# A helical minibinder on the PASTA domain of PknB

The binder covered a mixed polar and hydrophobic surface on a PASTA domain of PknB, a serine/threonine-protein kinase from Mycobacterium tuberculosis. On one side, a target helix offered valines, an asparagine and a tyrosine. Beside it, a strand and loop presented charged side chains, a proline and exposed backbone.

Target sequence: GPATKDIPDVAGQTVDVAQKNLNVYGFTKFSQASVDSPRPAGEVTGTNPPAGTTVPVDSVIELQVSK

Starting design, a minibinder of 94 residues: DDVDVLLRLLDLLLDALWARAAAGGGEDPEADQSLRDAVASLRSRVRQLRKHPESREDRRFVRAALDEALESARGDPEAERVLEAFRREAFRDD

Backbone model:
Amino acid sequence: GPATKDIPDVAGQTVDVAQKNLNVYGFTKFSQASVDSPRPAGEVTGTNPPAGTTVPVDSVIELQVSK
Amino acid sequence: DDVDVLLRLLDLLLDALWARAAAGGGEDPEADQSLRDAVASLRSRVRQLRKHPESREDRRFVRAALDEALESARGDPEAERVLEAFRREAFRDD
Repeated sequence: GPATKDIPDVAGQTVDVAQKNLNVYGFTKFSQASVDSPRPAGEVTGTNPPAGTTVPVDSVIELQVSK
Repeated sequence: DDVDVLLRLLDLLLDALWARAAAGGGEDPEADQSLRDAVASLRSRVRQLRKHPESREDRRFVRAALDEALESARGDPEAERVLEAFRREAFRDD
């Protein structure tokens, strides 16, 4: 089966930067959701599954992006 | 511990870069943004390496991010100095 990795914490990065960092660890499949957050618009607030979760690298990682 | 020192160096640099932006920016705002992005990436990889301290792969990811950050810091002597201090601390015996 596909390799597993824990999801790195990319909060505070822009979507493009976060995706590039996730790519480094083998994650290639992403979706986005807009969320209400005190962070500046366009910054990643977190992921689903959350940072630290061990998942197969072919999992879809949802980037939660501040409105 | 040693990883905490590394993270403090990166936080000092990020704080200085954001202070520069708040004061109206430096002479090259696009270069400053690139440097902030590179340092944020490096910080994320150091935190990941902390979870896996014996991982040679994660150590290589930190080194690659450091190299990118040093390239982004060209022409910024204070940023170069902090990143070189990071390099000496993180890769003392390499």

All structures and effects on binding described here were computed with a model, not measured.

The binder's second helix supplied most of the starting interface, running from Asp37, against target Val17, to Gln48, against target Asp6, Pro8 and Tyr25. His52 in the following loop and Glu57 and Phe61 in the third helix completed it. Each trial made one edit to the working design, the best design up to that point.

## Position 48 and the first helix

The first edit, Gln48His, replaced a glutamine that hydrogen-bonded to the backbone and side chain of target Asp6 and rested against Pro8 and Tyr25. The variant was predicted to bind more tightly and became the working design. Histidine kept the backbone bond and the packing, and now also lay against Asp6. Its flat, rigid ring probably fitted this patch better than a flexible amide.

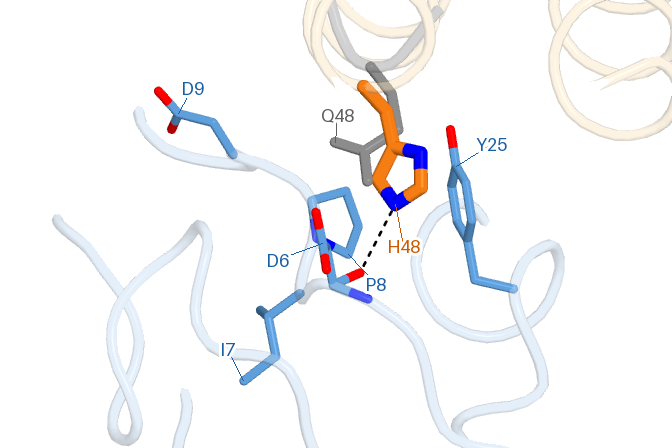
Gln48His, with the old side chain in gray, the new one in orange, and target Asp6, Ile7, Pro8, Asp9 and Tyr25 in blue. Dashes in these pictures mark polar contacts in a single prediction; the discussion ignores those that don't recur across predictions.

Leu14Ala shortened a first-helix residue that had no lasting contact with the target. The edit was predicted to be helpful and was carried forward. Alanine made no steady contact either, so the contacts did not explain the gain.

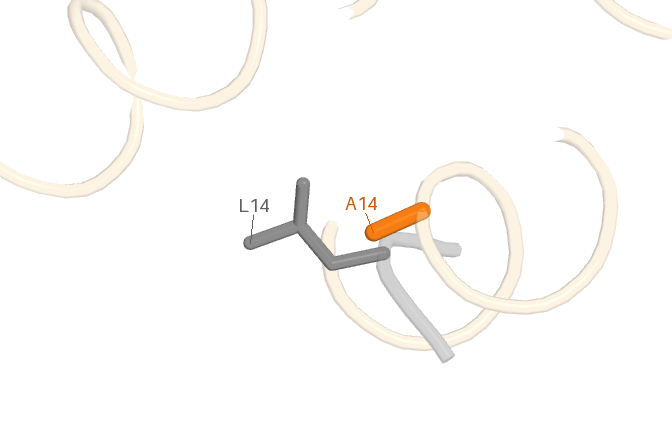
Leu14Ala, with no target residue near enough to be drawn.

His48Ala removed the ring, which in the working design hydrogen-bonded to both the backbone and side chain of target Asp6 while covering Asp6, Pro8 and Tyr25. This was expected to be a much weaker binder. Alanine reached only Tyr25. Binder Lys51 picked up a salt bridge to target Asp6 and a hydrogen bond to the Gly52 backbone, but these apparently could not compensate.

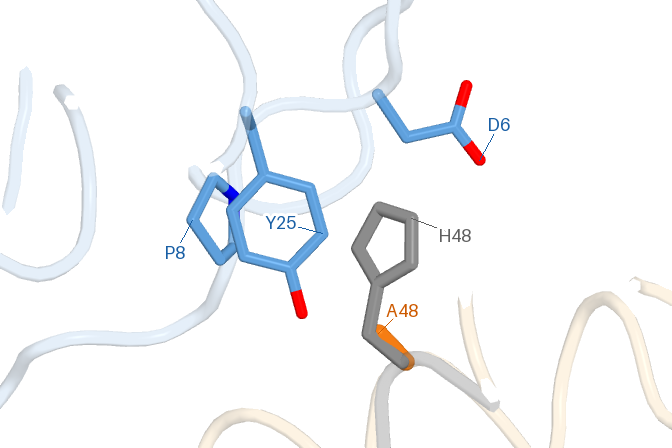
His48Ala beside target Asp6, Pro8 and Tyr25.

## Against the target helix

Phe61Asp put a carboxylate where an aromatic ring had lain against target Val24 and Tyr25. It underperformed badly in silico, and the binder could no longer be placed reliably on the target. Losing the hydrophobic cover for those residues was the likely cause.

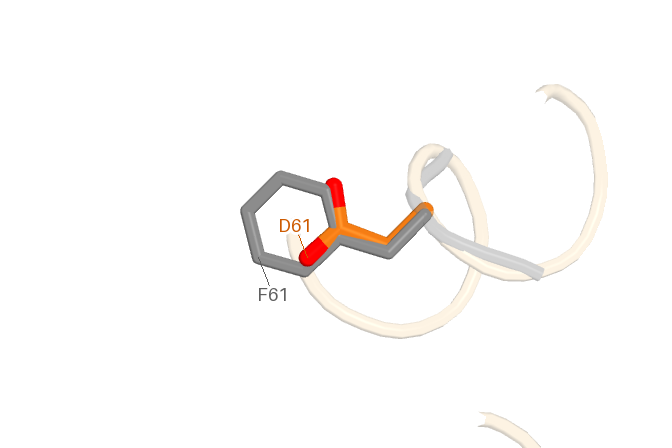
Phe61Asp, with the old binder laid onto the new pose and no target residue close enough to be drawn.

The next trial, Arg45Asn, changed an arginine that hydrogen-bonded to target Asn21 and leaned on Val24. The variant was predicted to bind far more weakly. Asparagine bonded to target Tyr25 instead, and its neighbours changed partners: binder Ser44 gained bonds to target Gln13 and Asn21, while binder Ser41 lost Asn21 and His48 lost Pro8. Asparagine was probably too short to do both of the arginine's jobs.

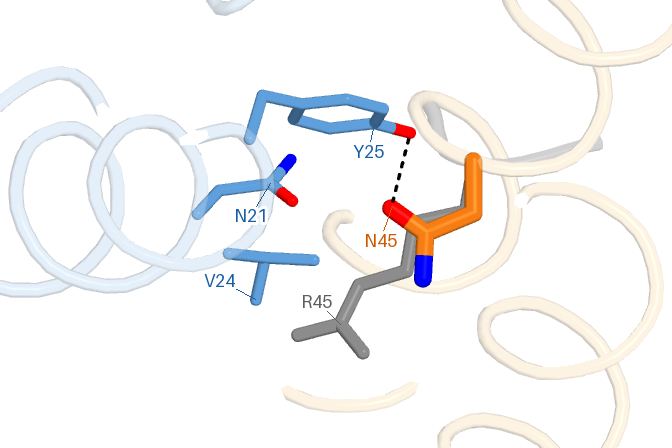
Arg45Asn with target Asn21, Val24 and Tyr25.

Arg45Gly removed the same side chain from target Asn21 and Val24 altogether. The edit was predicted to be very harmful, and no dependable binding arrangement emerged. Besides giving up the contacts, glycine may have loosened the main binding helix.

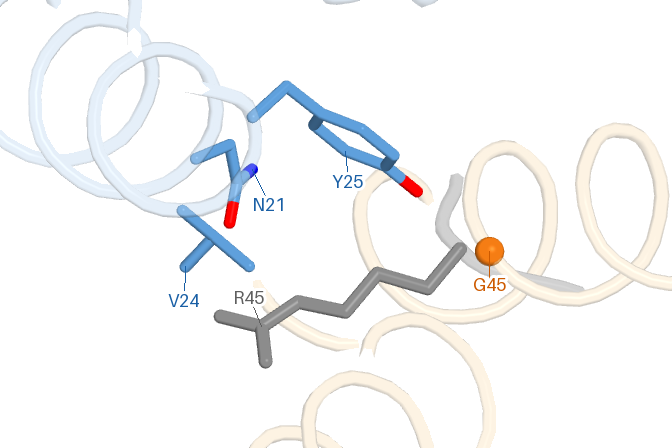
Arg45Gly with target Asn21, Val24 and Tyr25.

## The patch around target Asp6 and Pro8

His48Gln restored the starting residue in place of the ring on target Asp6, Pro8 and Tyr25. It underperformed in silico, in agreement with the first trial. Glutamine kept the hydrogen bonds and still touched Pro8 and Tyr25, but did not pack against Asp6. That suggested histidine's advantage came from shape.

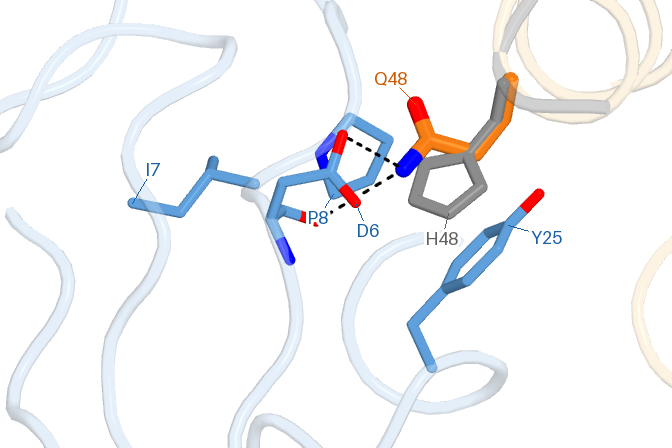
His48Gln next to target Asp6, Ile7, Pro8 and Tyr25.

His48Lys set a flexible, positive side chain where histidine had bonded to target Asp6. A much weaker binder was expected from this change. Lysine formed a salt bridge with Asp6 and packed against the same residues as histidine, but lost the backbone hydrogen bond. An exposed charge pair, competing with water, was probably a poor exchange for it.

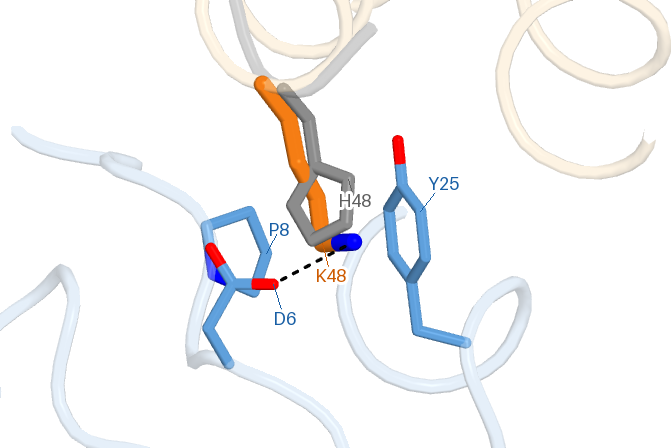
His48Lys next to target Asp6, Pro8 and Tyr25.

## Outside the contact surface

Glu80Arg reversed a charge in the fourth helix, at a position with no persistent target contact. The design was predicted to bind more tightly, and Arg80 joined His48 and Ala14 in the working design. The arginine found no steady partner on the target. Overall charge or the binder's own stability may have mattered, but the contacts offered no explanation.

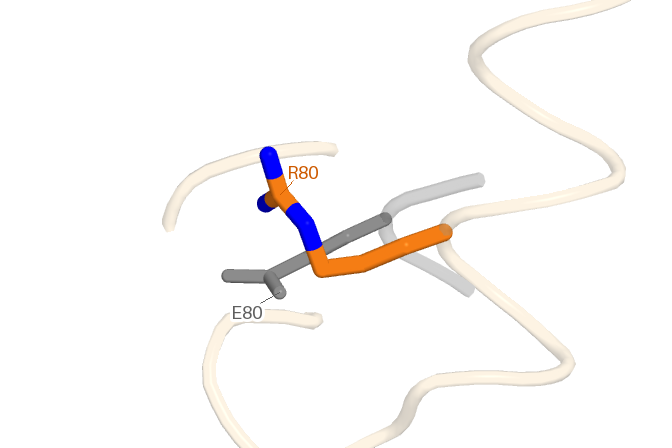
Glu80Arg, with no target residue in drawing range.

Arg50Lys exchanged one positive residue for another at a second-helix position that did not steadily engage the target. The edit was predicted to be harmless but no improvement, so Arg50 stayed. Lysine also lacked a lasting contact, consistent with a conservative change outside the interface.

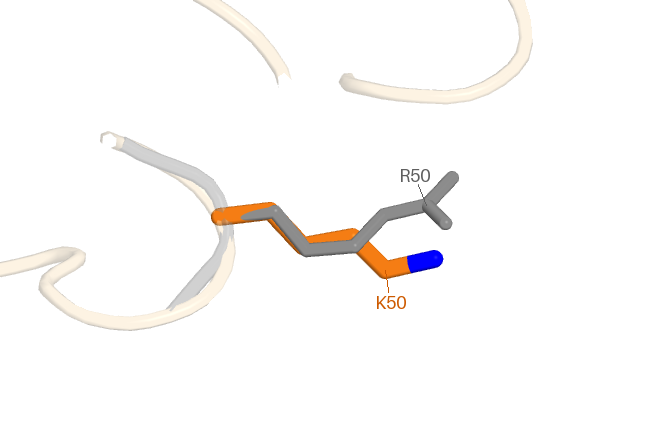
Arg50Lys, with no target residue close enough to appear.

## Along the second helix

Ser44Val replaced a small hydroxyl side chain that hydrogen-bonded to the backbone of target Asp9. It underperformed by a wide margin in silico. Valine only grazed target Pro8, Asp9, Gln13 and Tyr25, and binder His52 stopped packing against target Asp6. The branched side chain apparently sacrificed a hydrogen bond without finding a snug fit.

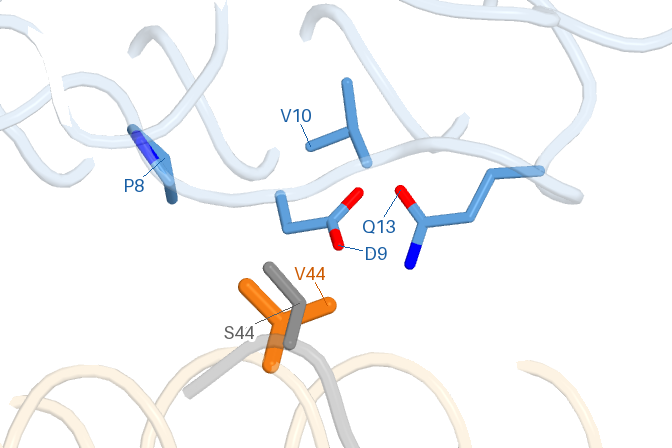
Ser44Val among target Pro8, Asp9, Val10 and Gln13.

Asp37Trp introduced a large aromatic residue where aspartate had touched target Val17. This was predicted to be strongly harmful, and the binder's position became uncertain. Although valine is a natural partner for hydrophobic groups, there may have been no room for an indole in the original arrangement.

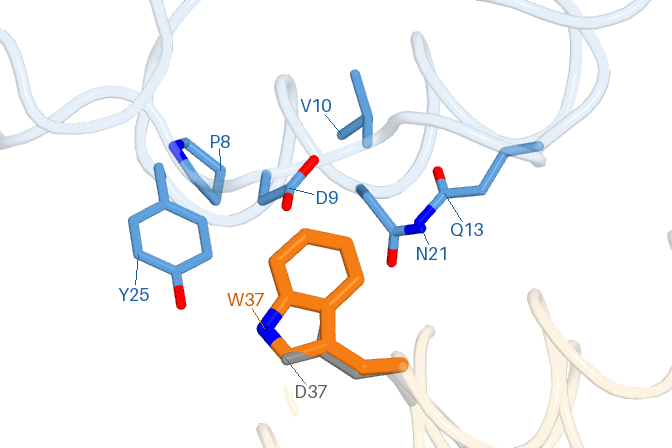
Asp37Trp, with the old binder laid onto the new pose, near target Pro8, Asp9, Val10, Gln13, Asn21 and Tyr25.

Ser41Asp added a negative charge at a serine hydrogen-bonded to target Asn21. The variant was predicted to bind much more weakly. Aspartate still bonded to Asn21, and binder Ser44 now did too, but binder Arg45 lost its bond to that residue and gained packing against target Tyr25. The carboxylate, one helical turn from the arginine, may have drawn it out of place.

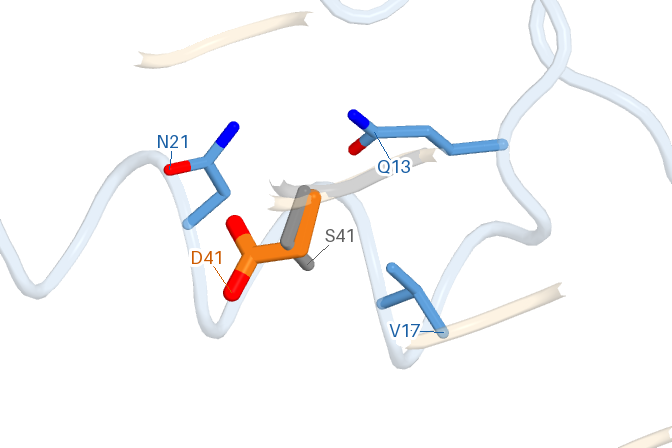
Ser41Asp facing target Gln13, Val17 and Asn21.

His48Arg put a long, positive side chain in place of the ring covering target Asp6, Pro8 and Tyr25. The result was expected to be a far weaker binder. Arginine kept the Asp6 backbone bond and the Tyr25 contact and formed a salt bridge with Asp6, but no longer packed against Asp6 or Pro8. Binder His52 also lost its packing on Asp6. Taken with lysine, this suggested that the site needed the backbone bond and a close fit together.

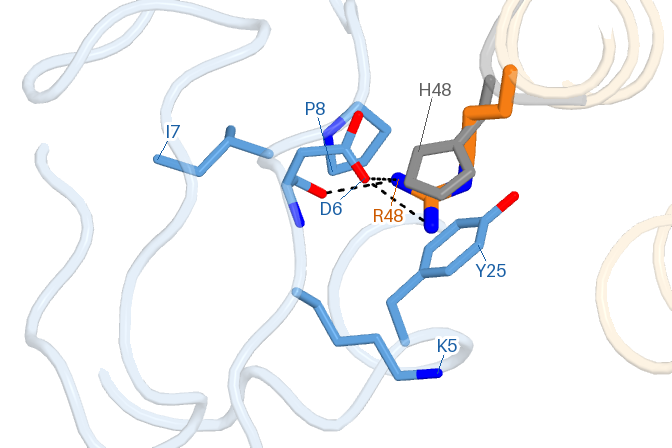
His48Arg with target Lys5, Asp6, Ile7, Pro8 and Tyr25.

## The flanks of the interface

Phe61Ala trimmed the ring lying on target Val24 and Tyr25 to a methyl group. It underperformed severely in silico, leaving no reliable placement for the binder. Since neutral alanine fared like aspartate, the missing ring was probably enough to explain both outcomes.

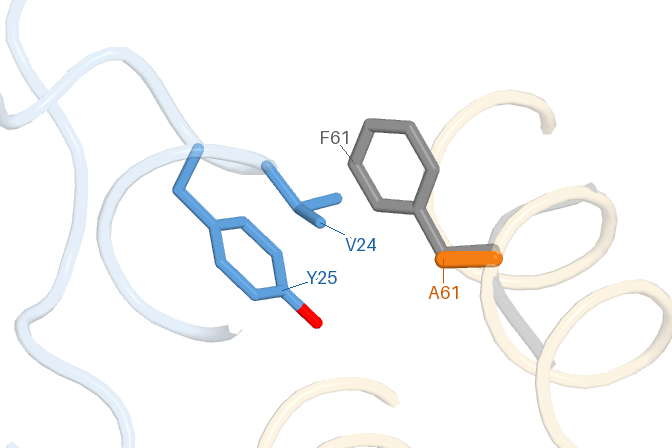
Phe61Ala opposite target Val24 and Tyr25.

Arg47Tyr replaced the arginine that formed a salt bridge with target Asp9. The design was predicted to bind more weakly. Tyrosine made no steady contact with the target, so the likely cost was a charge pair lost with nothing in return.

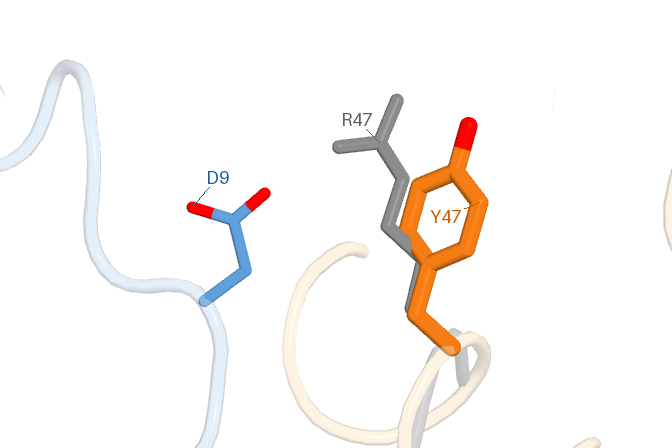
Arg47Tyr opposite target Asp9.

## Between target Asn21 and Val24

Arg45Gly was tried on the working design that now carried Arg80, removing the side chain that spanned target Asn21 and Val24. It was again predicted to be very harmful, with no trustworthy model of the complex. Whatever Arg80 contributed, it evidently could not replace this direct contact.

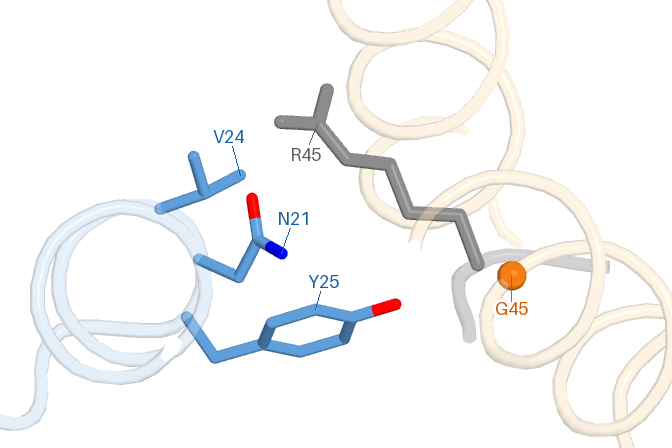
Arg45Gly beside target Asn21, Val24 and Tyr25.

Arg45Asn, on the same background, placed a short amide where arginine met target Asn21 and Val24. This too was expected to be a much weaker binder. As before, asparagine bonded to target Tyr25, binder Ser44 gained bonds to target Gln13 and Asn21, and binder Ser41 lost Asn21. The recurring pattern suggested that the arginine also helped organize its neighbours' hydrogen bonds.

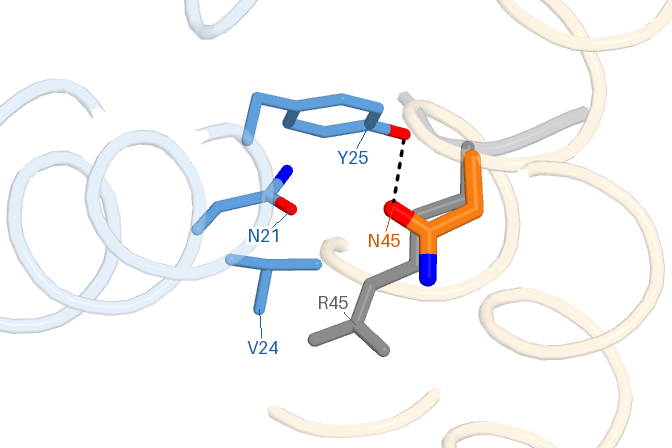
Arg45Asn beside target Asn21, Val24 and Tyr25.

## The whole interface

The best design carried Leu14Ala, Gln48His and Glu80Arg. It was predicted to bind far more tightly than the start, with a confidently modelled interface.

Final design: DDVDVLLRLLDLLADALWARAAAGGGEDPEADQSLRDAVASLRSRVRHLRKHPESREDRRFVRAALDEALESARGDPEARRVLEAFRREAFRDD

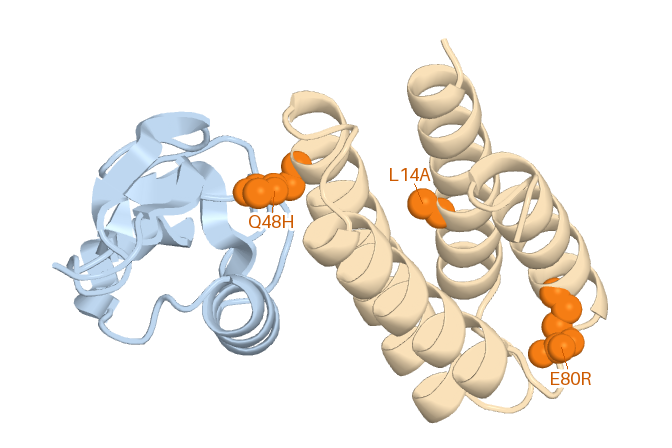
The final complex, with the target in pale blue, the binder in pale orange, and the side chains changed by Leu14Ala, Gln48His and Glu80Arg as orange spheres.

Ala14 and Arg80 were favored for reasons the contacts did not reveal. Some final contacts were never tested by an edit: binder His52 with target Asp6, the salt bridge from binder Glu57 to target Lys5, and the hydrogen bond from the backbone of binder Ala40 to target Gln13.

Among the residues tried at the interface, the predictions favored histidine at binder position 48, bonding to the backbone of target Asp6 while covering Pro8 and Tyr25. They favored a long arginine at 45 to span target Asn21 and Val24, and a hydrophobic ring at 61 over Val24 and Tyr25. Small serines at 41 and 44 suited target Asn21 and the Asp9 backbone, and arginine at 47 answered the charge of Asp9. The predictions argued against shortening 45, 48 or 61, against a bulky indole at 37, a carboxylate at 41 or a branched hydrophobic side chain at 44, and against trading the histidine's close fit for a salt bridge.